The target is a phosphopantetheine-binding protein from Burkholderiaceae.

Target sequence: MKAAIRTILSEVARLDVPVESLDDQADLYAAGLSSLATVHVMLAMENTLGIEIPDRLLTRQLFRSISSLAAAAEQIKQEQEAA

Starting antibody Fv, with heavy (HC) and light (LC) chains each numbered sequentially: VH: EVQLVESGGGLVQPGGSLRLSCAASGFDDGFYLMNWVRQAPGKGLEWVGEILIWDEGVTTHYAESVKGRFTISRDDSKNSLYLQMNSLKTEDTAVYYCARLGFPRRGRPEPPEDLDPWGQGTTVTVSS VL: DIVMTQTPLSLSVTPGQPASISCKSSQSMQNSYGKRYFNWVLQKPGQSPQRLIYEVSNRSSGVPDRFSGSGSGTDFTLKISRVEAEDVGVYYCMQLVTHLTFGQGTKLEIK

Here is the predicted structure of the unmutated complex.
Amino acid sequence: MKAAIRTILSEVARLDVPVESLDDQADLYAAGLSSLATVHVMLAMENTLGIEIPDRLLTRQLFRSISSLAAAAEQIKQEQEAA
Amino acid sequence: EVQLVESGGGLVQPGGSLRLSCAASGFDDGFYLMNWVRQAPGKGLEWVGEILIWDEGVTTHYAESVKGRFTISRDDSKNSLYLQMNSLKTEDTAVYYCARLGFPRRGRPEPPEDLDPWGQGTTVTVSS
Amino acid sequence: DIVMTQTPLSLSVTPGQPASISCKSSQSMQNSYGKRYFNWVLQKPGQSPQRLIYEVSNRSSGVPDRFSGSGSGTDFTLKISRVEAEDVGVYYCMQLVTHLTFGQGTKLEIK
């Protein structure tokens, strides 16, 4: 999951640093993630991973790090498969 | 038929404060990002800042020229936005527009365009 | 930050003649998921900006078909096949990749 998130970020987030230079817990907002870019990341995640992010998970904390994005994506995939 | 209406402009002295409003009609449950954009007399369009509205809060991002002085916030009804401008400078003299971007989500209505029609703007003059 | 560079900055055209405006971005306006984050906006004299072209080549509602947009990656062009008096104004390219960012504008005048 984290590798998929890193690929998505490198394609759509347009951060101030290369995604490869960030550890999994690095603050993406501090790395240059704009509010508009969070929308592009959300849409790319939904389209690439085949998930629908519930509104309750659309928070500032979701986009804070690679780890937070990956954890949310894993949880959503497990919930969709369990249904 | 989204209509954006900016208001609250006026004349203010350097160092002063002013609060602009942006009212929008025709909101639905789509996913929207609101922007403030300004135009100094005889100059081009300049982005000021953006706000993304979540169920439980907001995310904001500002142009470097206004960081720490300007704050974007929302009305409790989520139909209006504010631009609080503090420590105003003569360089902030401009017509201020709000601009709304709509984005598609799976299972939700998609707007025909990502950018909604512009409003008329509101004029801020910062002068001694 | 993404830089949008328009050329020319000023254009004087005889009515009925074609016009072409270029915009170059410092980063690609598209991603591998097919989205193209590039628009054109027109501001007529004394008016608010108005939508002109969205997603590179799609005309906004009410825009005449003499306007066309094209391009990919970092290079984009707005063309007017036959300039009319009502086309005077300032044309801005605009990016939606990070935050709204505008080119410097191209002022179109009638000769």

All structures here are computer models of the complex, and all binding outcomes are predicted rather than measured.

The first mutant carries LC S32→T, at a CDR-L1 serine that hydrogen-bonds to target E11 (residues without a chain label are the target's). Predicted affinity holds steady, and the starting design remains the current lead. Threonine keeps the bond, adds another through its backbone and rests against E11, apparently to little benefit.

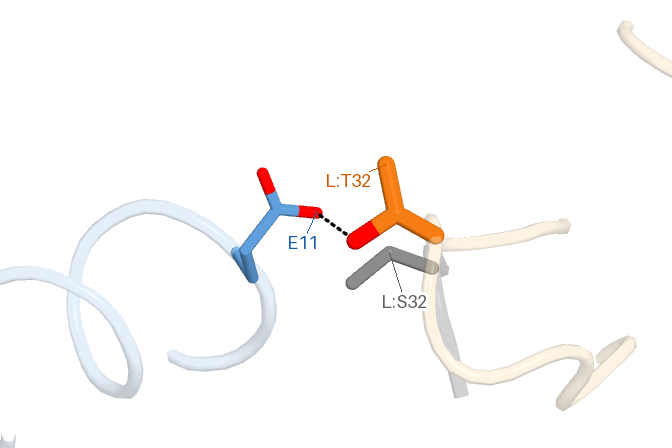
LC S32→T beside E11, with the old side chain gray, the new one orange and the target blue. These views use one predicted model apiece and draw its polar contacts as dashes; a bond that most other predictions lack is treated as absent in the text.

The next mutant is HC W54→E + LC S28→H. The tryptophan, in CDR-H2, lies against L58, T59 and F63, while the CDR-L1 serine bonds to R14 through its backbone. This pair comes out behind in the prediction. Histidine preserves the backbone bond, but glutamate finds no lasting partner, probably because a charged group suits this largely nonpolar patch poorly.

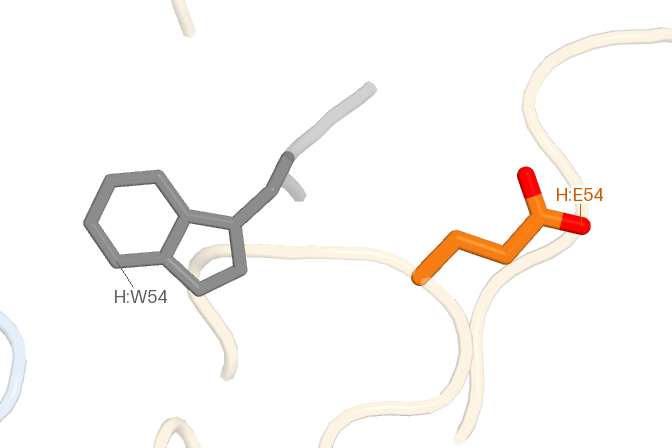
HC W54→E, with the old binder overlaid on the new pose and no target residue near enough to draw.

HC L52→Y + HC W54→I replaces the same tryptophan along with a nearby leucine that touches V39. The result is expected to be a weaker binder. Tyrosine still meets V39, whereas isoleucine reaches only L58. Losing T59 and F63 may be the cost, though the bulkier tyrosine could also contribute.

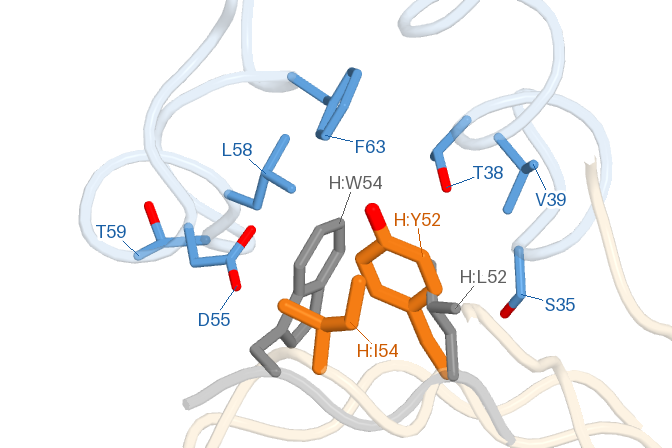
HC L52→Y + HC W54→I among S35, T38, V39, D55, L58, T59 and F63.

HC W54→F alone puts a smaller aromatic ring on the L58, T59 and F63 patch. Predicted affinity rises, and this mutant becomes the current lead. Phenylalanine contacts T59, R60 and F63, while HC F31 takes over L58 and HC L52 gains S35 and T38. A more compact hydrophobic group plausibly lets its neighbors settle closer.

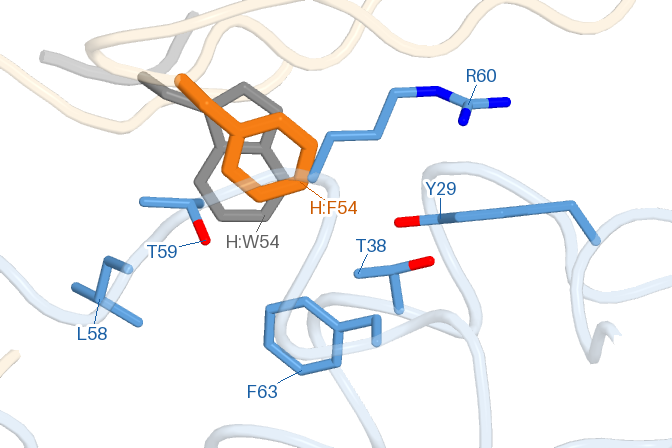
HC W54→F with Y29, T38, L58, T59, R60 and F63.

In the current lead, HC R105 in CDR-H3 forms a salt bridge with D55, and LC Y37 in CDR-L1 leans on H40. With HC R105→H + LC Y37→F, the predicted effect is probably negative. Phenylalanine retains H40, but histidine trades the salt bridge for contact with L58. Being shorter and mostly neutral, it is likely a poor substitute for arginine beside an acidic residue.

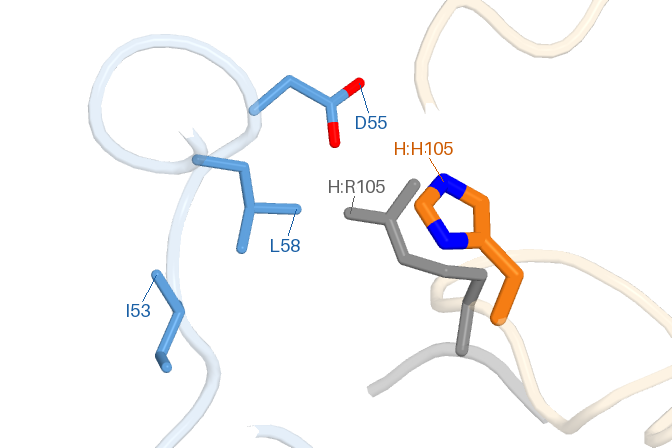
HC R105→H near I53, D55 and L58.

HC L52→N + HC P104→M alters the leucine covering S35, T38 and V39, and a CDR-H3 proline touching L43. Predicted affinity falls sharply. Asparagine hydrogen-bonds to T38, and methionine only grazes L43. The new bond seems not to repay the lost nonpolar packing, although removing proline may also loosen its loop.

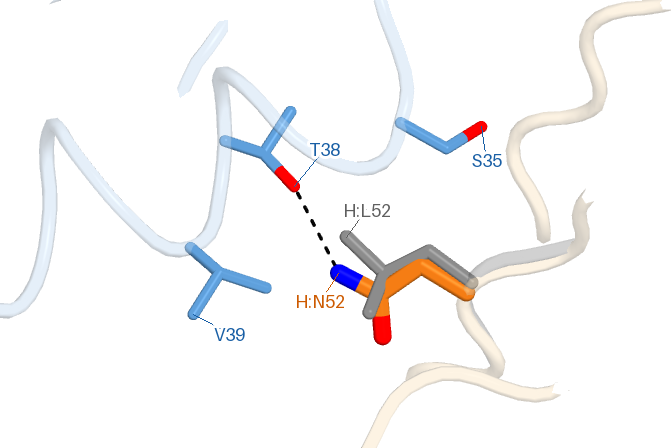
HC L52→N facing S35, T38 and V39.

HC F54→W + HC E113→S restores tryptophan where phenylalanine meets T59, R60 and F63, and shortens a CDR-H3 glutamate that hydrogen-bonds to H40. The mutant comes out far behind in the prediction. Tryptophan additionally touches T38 and L58, but HC T59 loses contacts with Y29 and S35, and serine cannot hold H40. Tryptophan already trailed phenylalanine, and the missing H40 bond may deepen the loss.

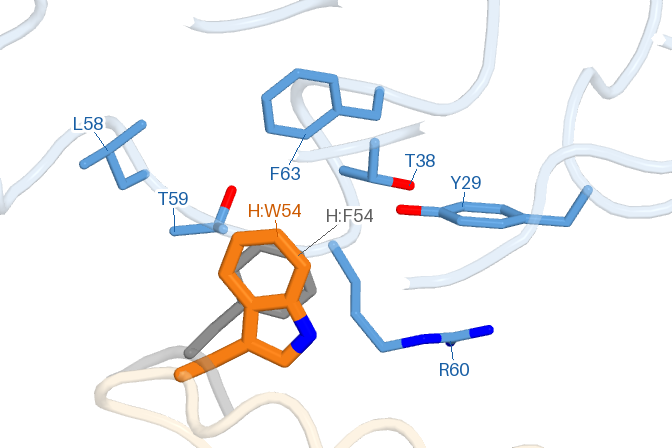
HC F54→W against Y29, T38, L58, T59, R60 and F63.

LC Y33→N exchanges a CDR-L1 ring lying across E11, V12 and T48 for a small amide. The mutant is expected to be a weaker binder, with some doubt. Asparagine makes no stable target contact, suggesting that it is too short or too polar for this spot.

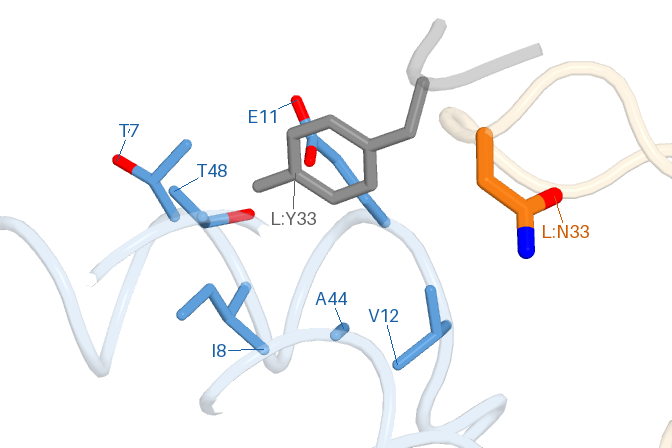
LC Y33→N with T7, I8, E11, V12, A44 and T48.

HC L52→Q changes only the leucine over S35, T38 and V39. The predicted effect is strongly negative. Glutamine merely brushes these residues, and CDR-H3 loses contacts with H40, M42 and E52. Like the asparagine mutant, this suggests that this face of the helix needs a snug nonpolar partner.

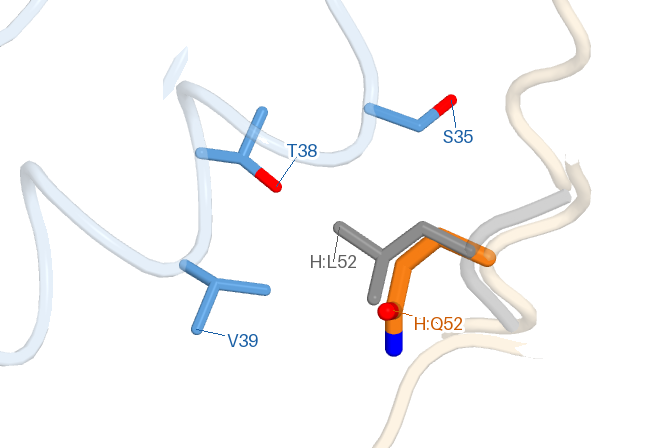
HC L52→Q beside S35, T38 and V39.

HC F54→L puts an aliphatic side chain in place of the ring touching T59, R60 and F63. The prediction comes out about level, so the current lead keeps phenylalanine. Leucine contacts L58, T59 and R60, and HC D55 gains a backbone bond to L58. Moderate size and hydrophobicity appear to matter more here than aromaticity.

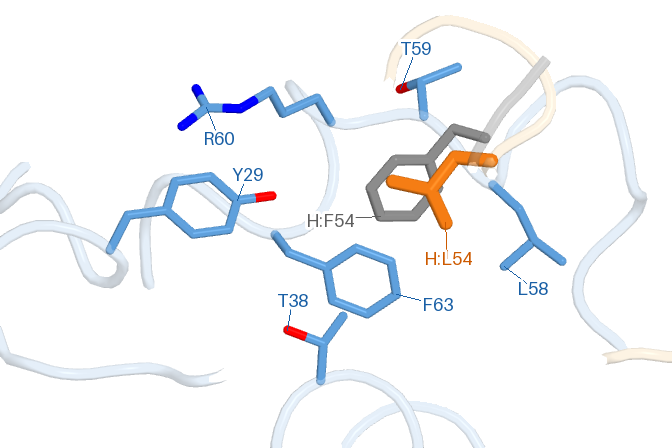
HC F54→L amid Y29, T38, L58, T59, R60 and F63.

HC E56→D + LC T98→D involves a CDR-H2 glutamate that scarcely reaches R60, and a CDR-L3 threonine that touches R14 and bonds to S34 through its backbone. The pair comes out ahead in the prediction, and both changes join the current lead. HC D56 sits against T59 and R60 and hydrogen-bonds to the backbone of R60 and Q61. LC D98 keeps R14 but loses the S34 bond. The shorter HC side chain may place its carboxylate well for backbone amides, while the LC charge may complement R14, though no salt bridge appears. Neither change is tested alone.

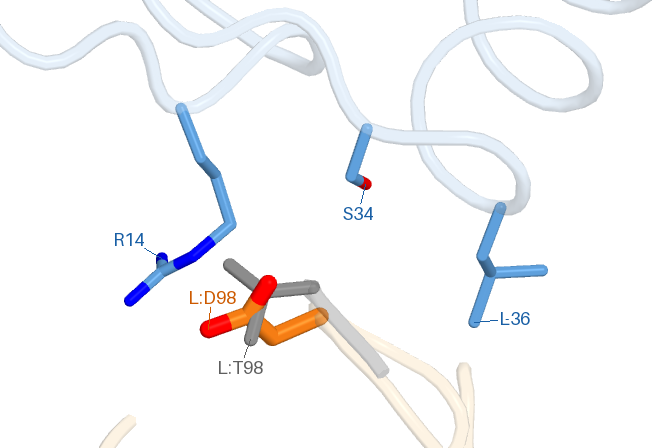
LC T98→D near R14, S34 and L36.

LC V97→Y enlarges a CDR-L3 valine resting on R14. Predicted affinity hardly moves, and valine stays. Tyrosine maintains that contact and hydrogen-bonds to the E11 backbone, a gain perhaps offset by the cost of displacing water.

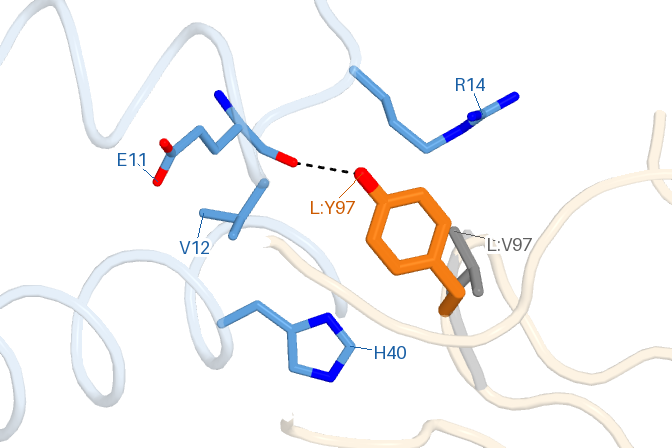
LC V97→Y with E11, V12, R14 and H40.

In HC V58→D + HC R106→P, the original CDR-H2 valine bonds to R60 through its backbone, while the CDR-H3 arginine hydrogen-bonds with E46 and lies along E46, G50 and I51. Predicted affinity falls. Aspartate preserves the R60 bond, but proline is left simply touching E46. Proline lacks both a backbone NH and arginine's reach, a likely cause, although the aspartate may share responsibility.

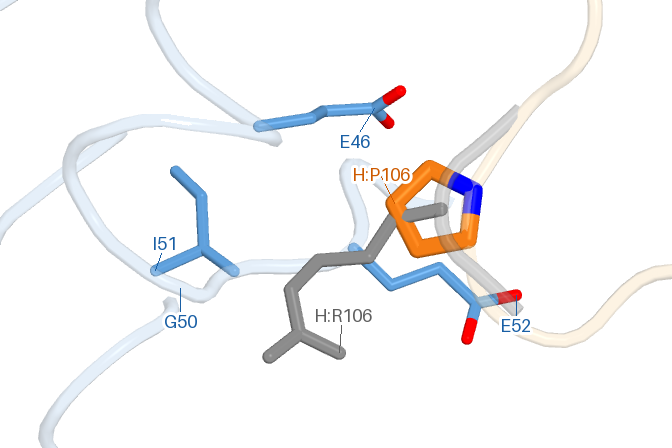
HC R106→P next to E46, G50, I51 and E52.

LC Y33→L replaces the tyrosine that, in the current lead, contacts A44 and T48. The predicted effect is neutral, and tyrosine is retained. Leucine touches E11 instead. Set beside asparagine, this suggests that a sizable hydrophobic group is enough, with some freedom in where it lands.

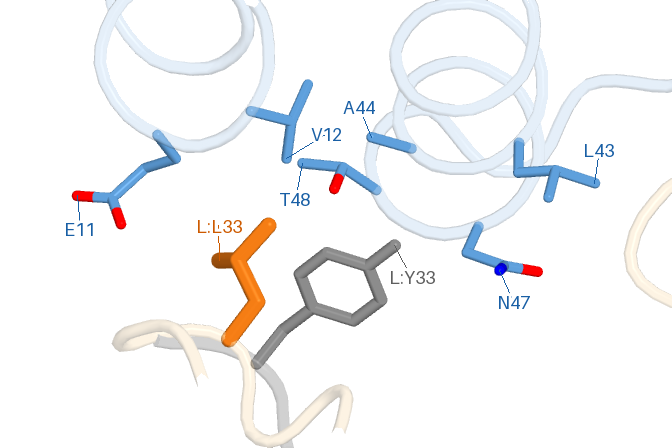
LC Y33→L among E11, V12, L43, A44, N47 and T48.

HC E50→H + HC R105→H swaps two charged residues. The CDR-H2 glutamate hydrogen-bonds to the backbone of S35 and L36, and the arginine now forms salt bridges with E46 and D55, touches M42 and bonds to the I53 backbone. The mutant is expected to be a weaker binder. HC H50 only rests on L36, and HC H105 has no persistent contact. Histidine probably replaces neither a carboxylate at the start of a helix nor a cation between acidic residues, but the two effects cannot be separated.

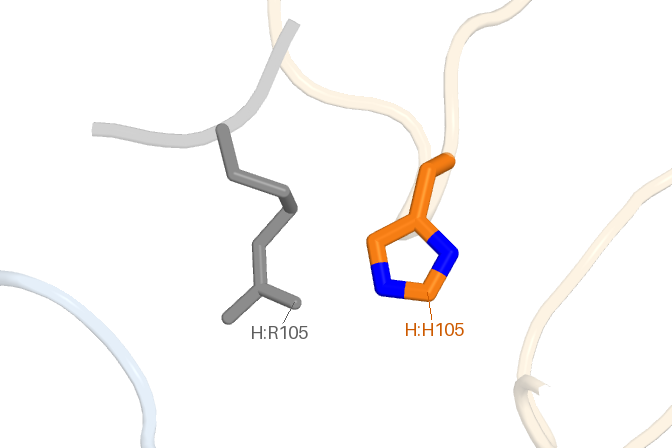
HC R105→H, with the old binder superimposed on the new pose and no target residue close enough to show.

The best design overall carries HC W54→F + HC E56→D + LC T98→D. It is expected to be a much stronger binder than the start, and its interface is modeled with confidence.

Final sequence: VH: EVQLVESGGGLVQPGGSLRLSCAASGFDDGFYLMNWVRQAPGKGLEWVGEILIFDDGVTTHYAESVKGRFTISRDDSKNSLYLQMNSLKTEDTAVYYCARLGFPRRGRPEPPEDLDPWGQGTTVTVSS VL: DIVMTQTPLSLSVTPGQPASISCKSSQSMQNSYGKRYFNWVLQKPGQSPQRLIYEVSNRSSGVPDRFSGSGSGTDFTLKISRVEAEDVGVYYCMQLVDHLTFGQGTKLEIK

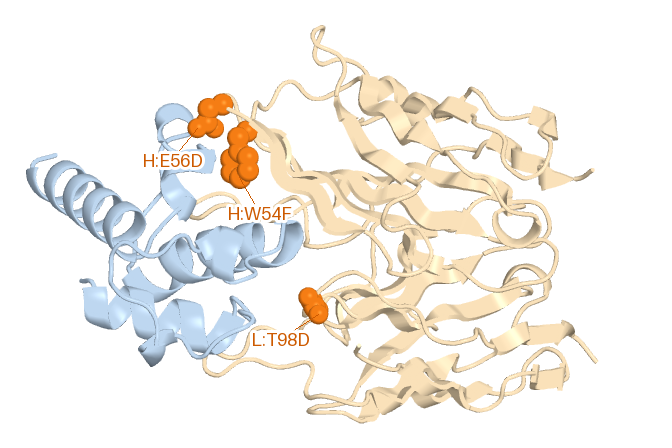
The whole final complex, with the target pale blue, the binder pale orange and the changed side chains as orange spheres.

Against this target, the predictions favor a hydrophobic center with well-placed polar groups around it. The clearest preferences are leucine at HC 52, against S35, T38 and V39, and phenylalanine or leucine at HC 54, beside T59 and R60. HC F31, HC L33 and HC F103 extend that nonpolar surface in the models, though none is varied. LC 33 accepts tyrosine or leucine.

The polar preferences rest on paired changes and are less certain. They point to glutamate at HC 50 and aspartate at HC 56 for the target's backbone, glutamate at HC 113 for H40, and aspartate at LC 98 near R14. Arginine is favored at HC 105, facing E46 and D55, and at HC 106, along E46, G50 and I51.

The predictions argue against polar amides at HC 52 and probably LC 33, against tryptophan or glutamate at HC 54, and against giving up these CDR-H3 arginines. Extra hydrogen bonds to E11 bring no evident predicted gain.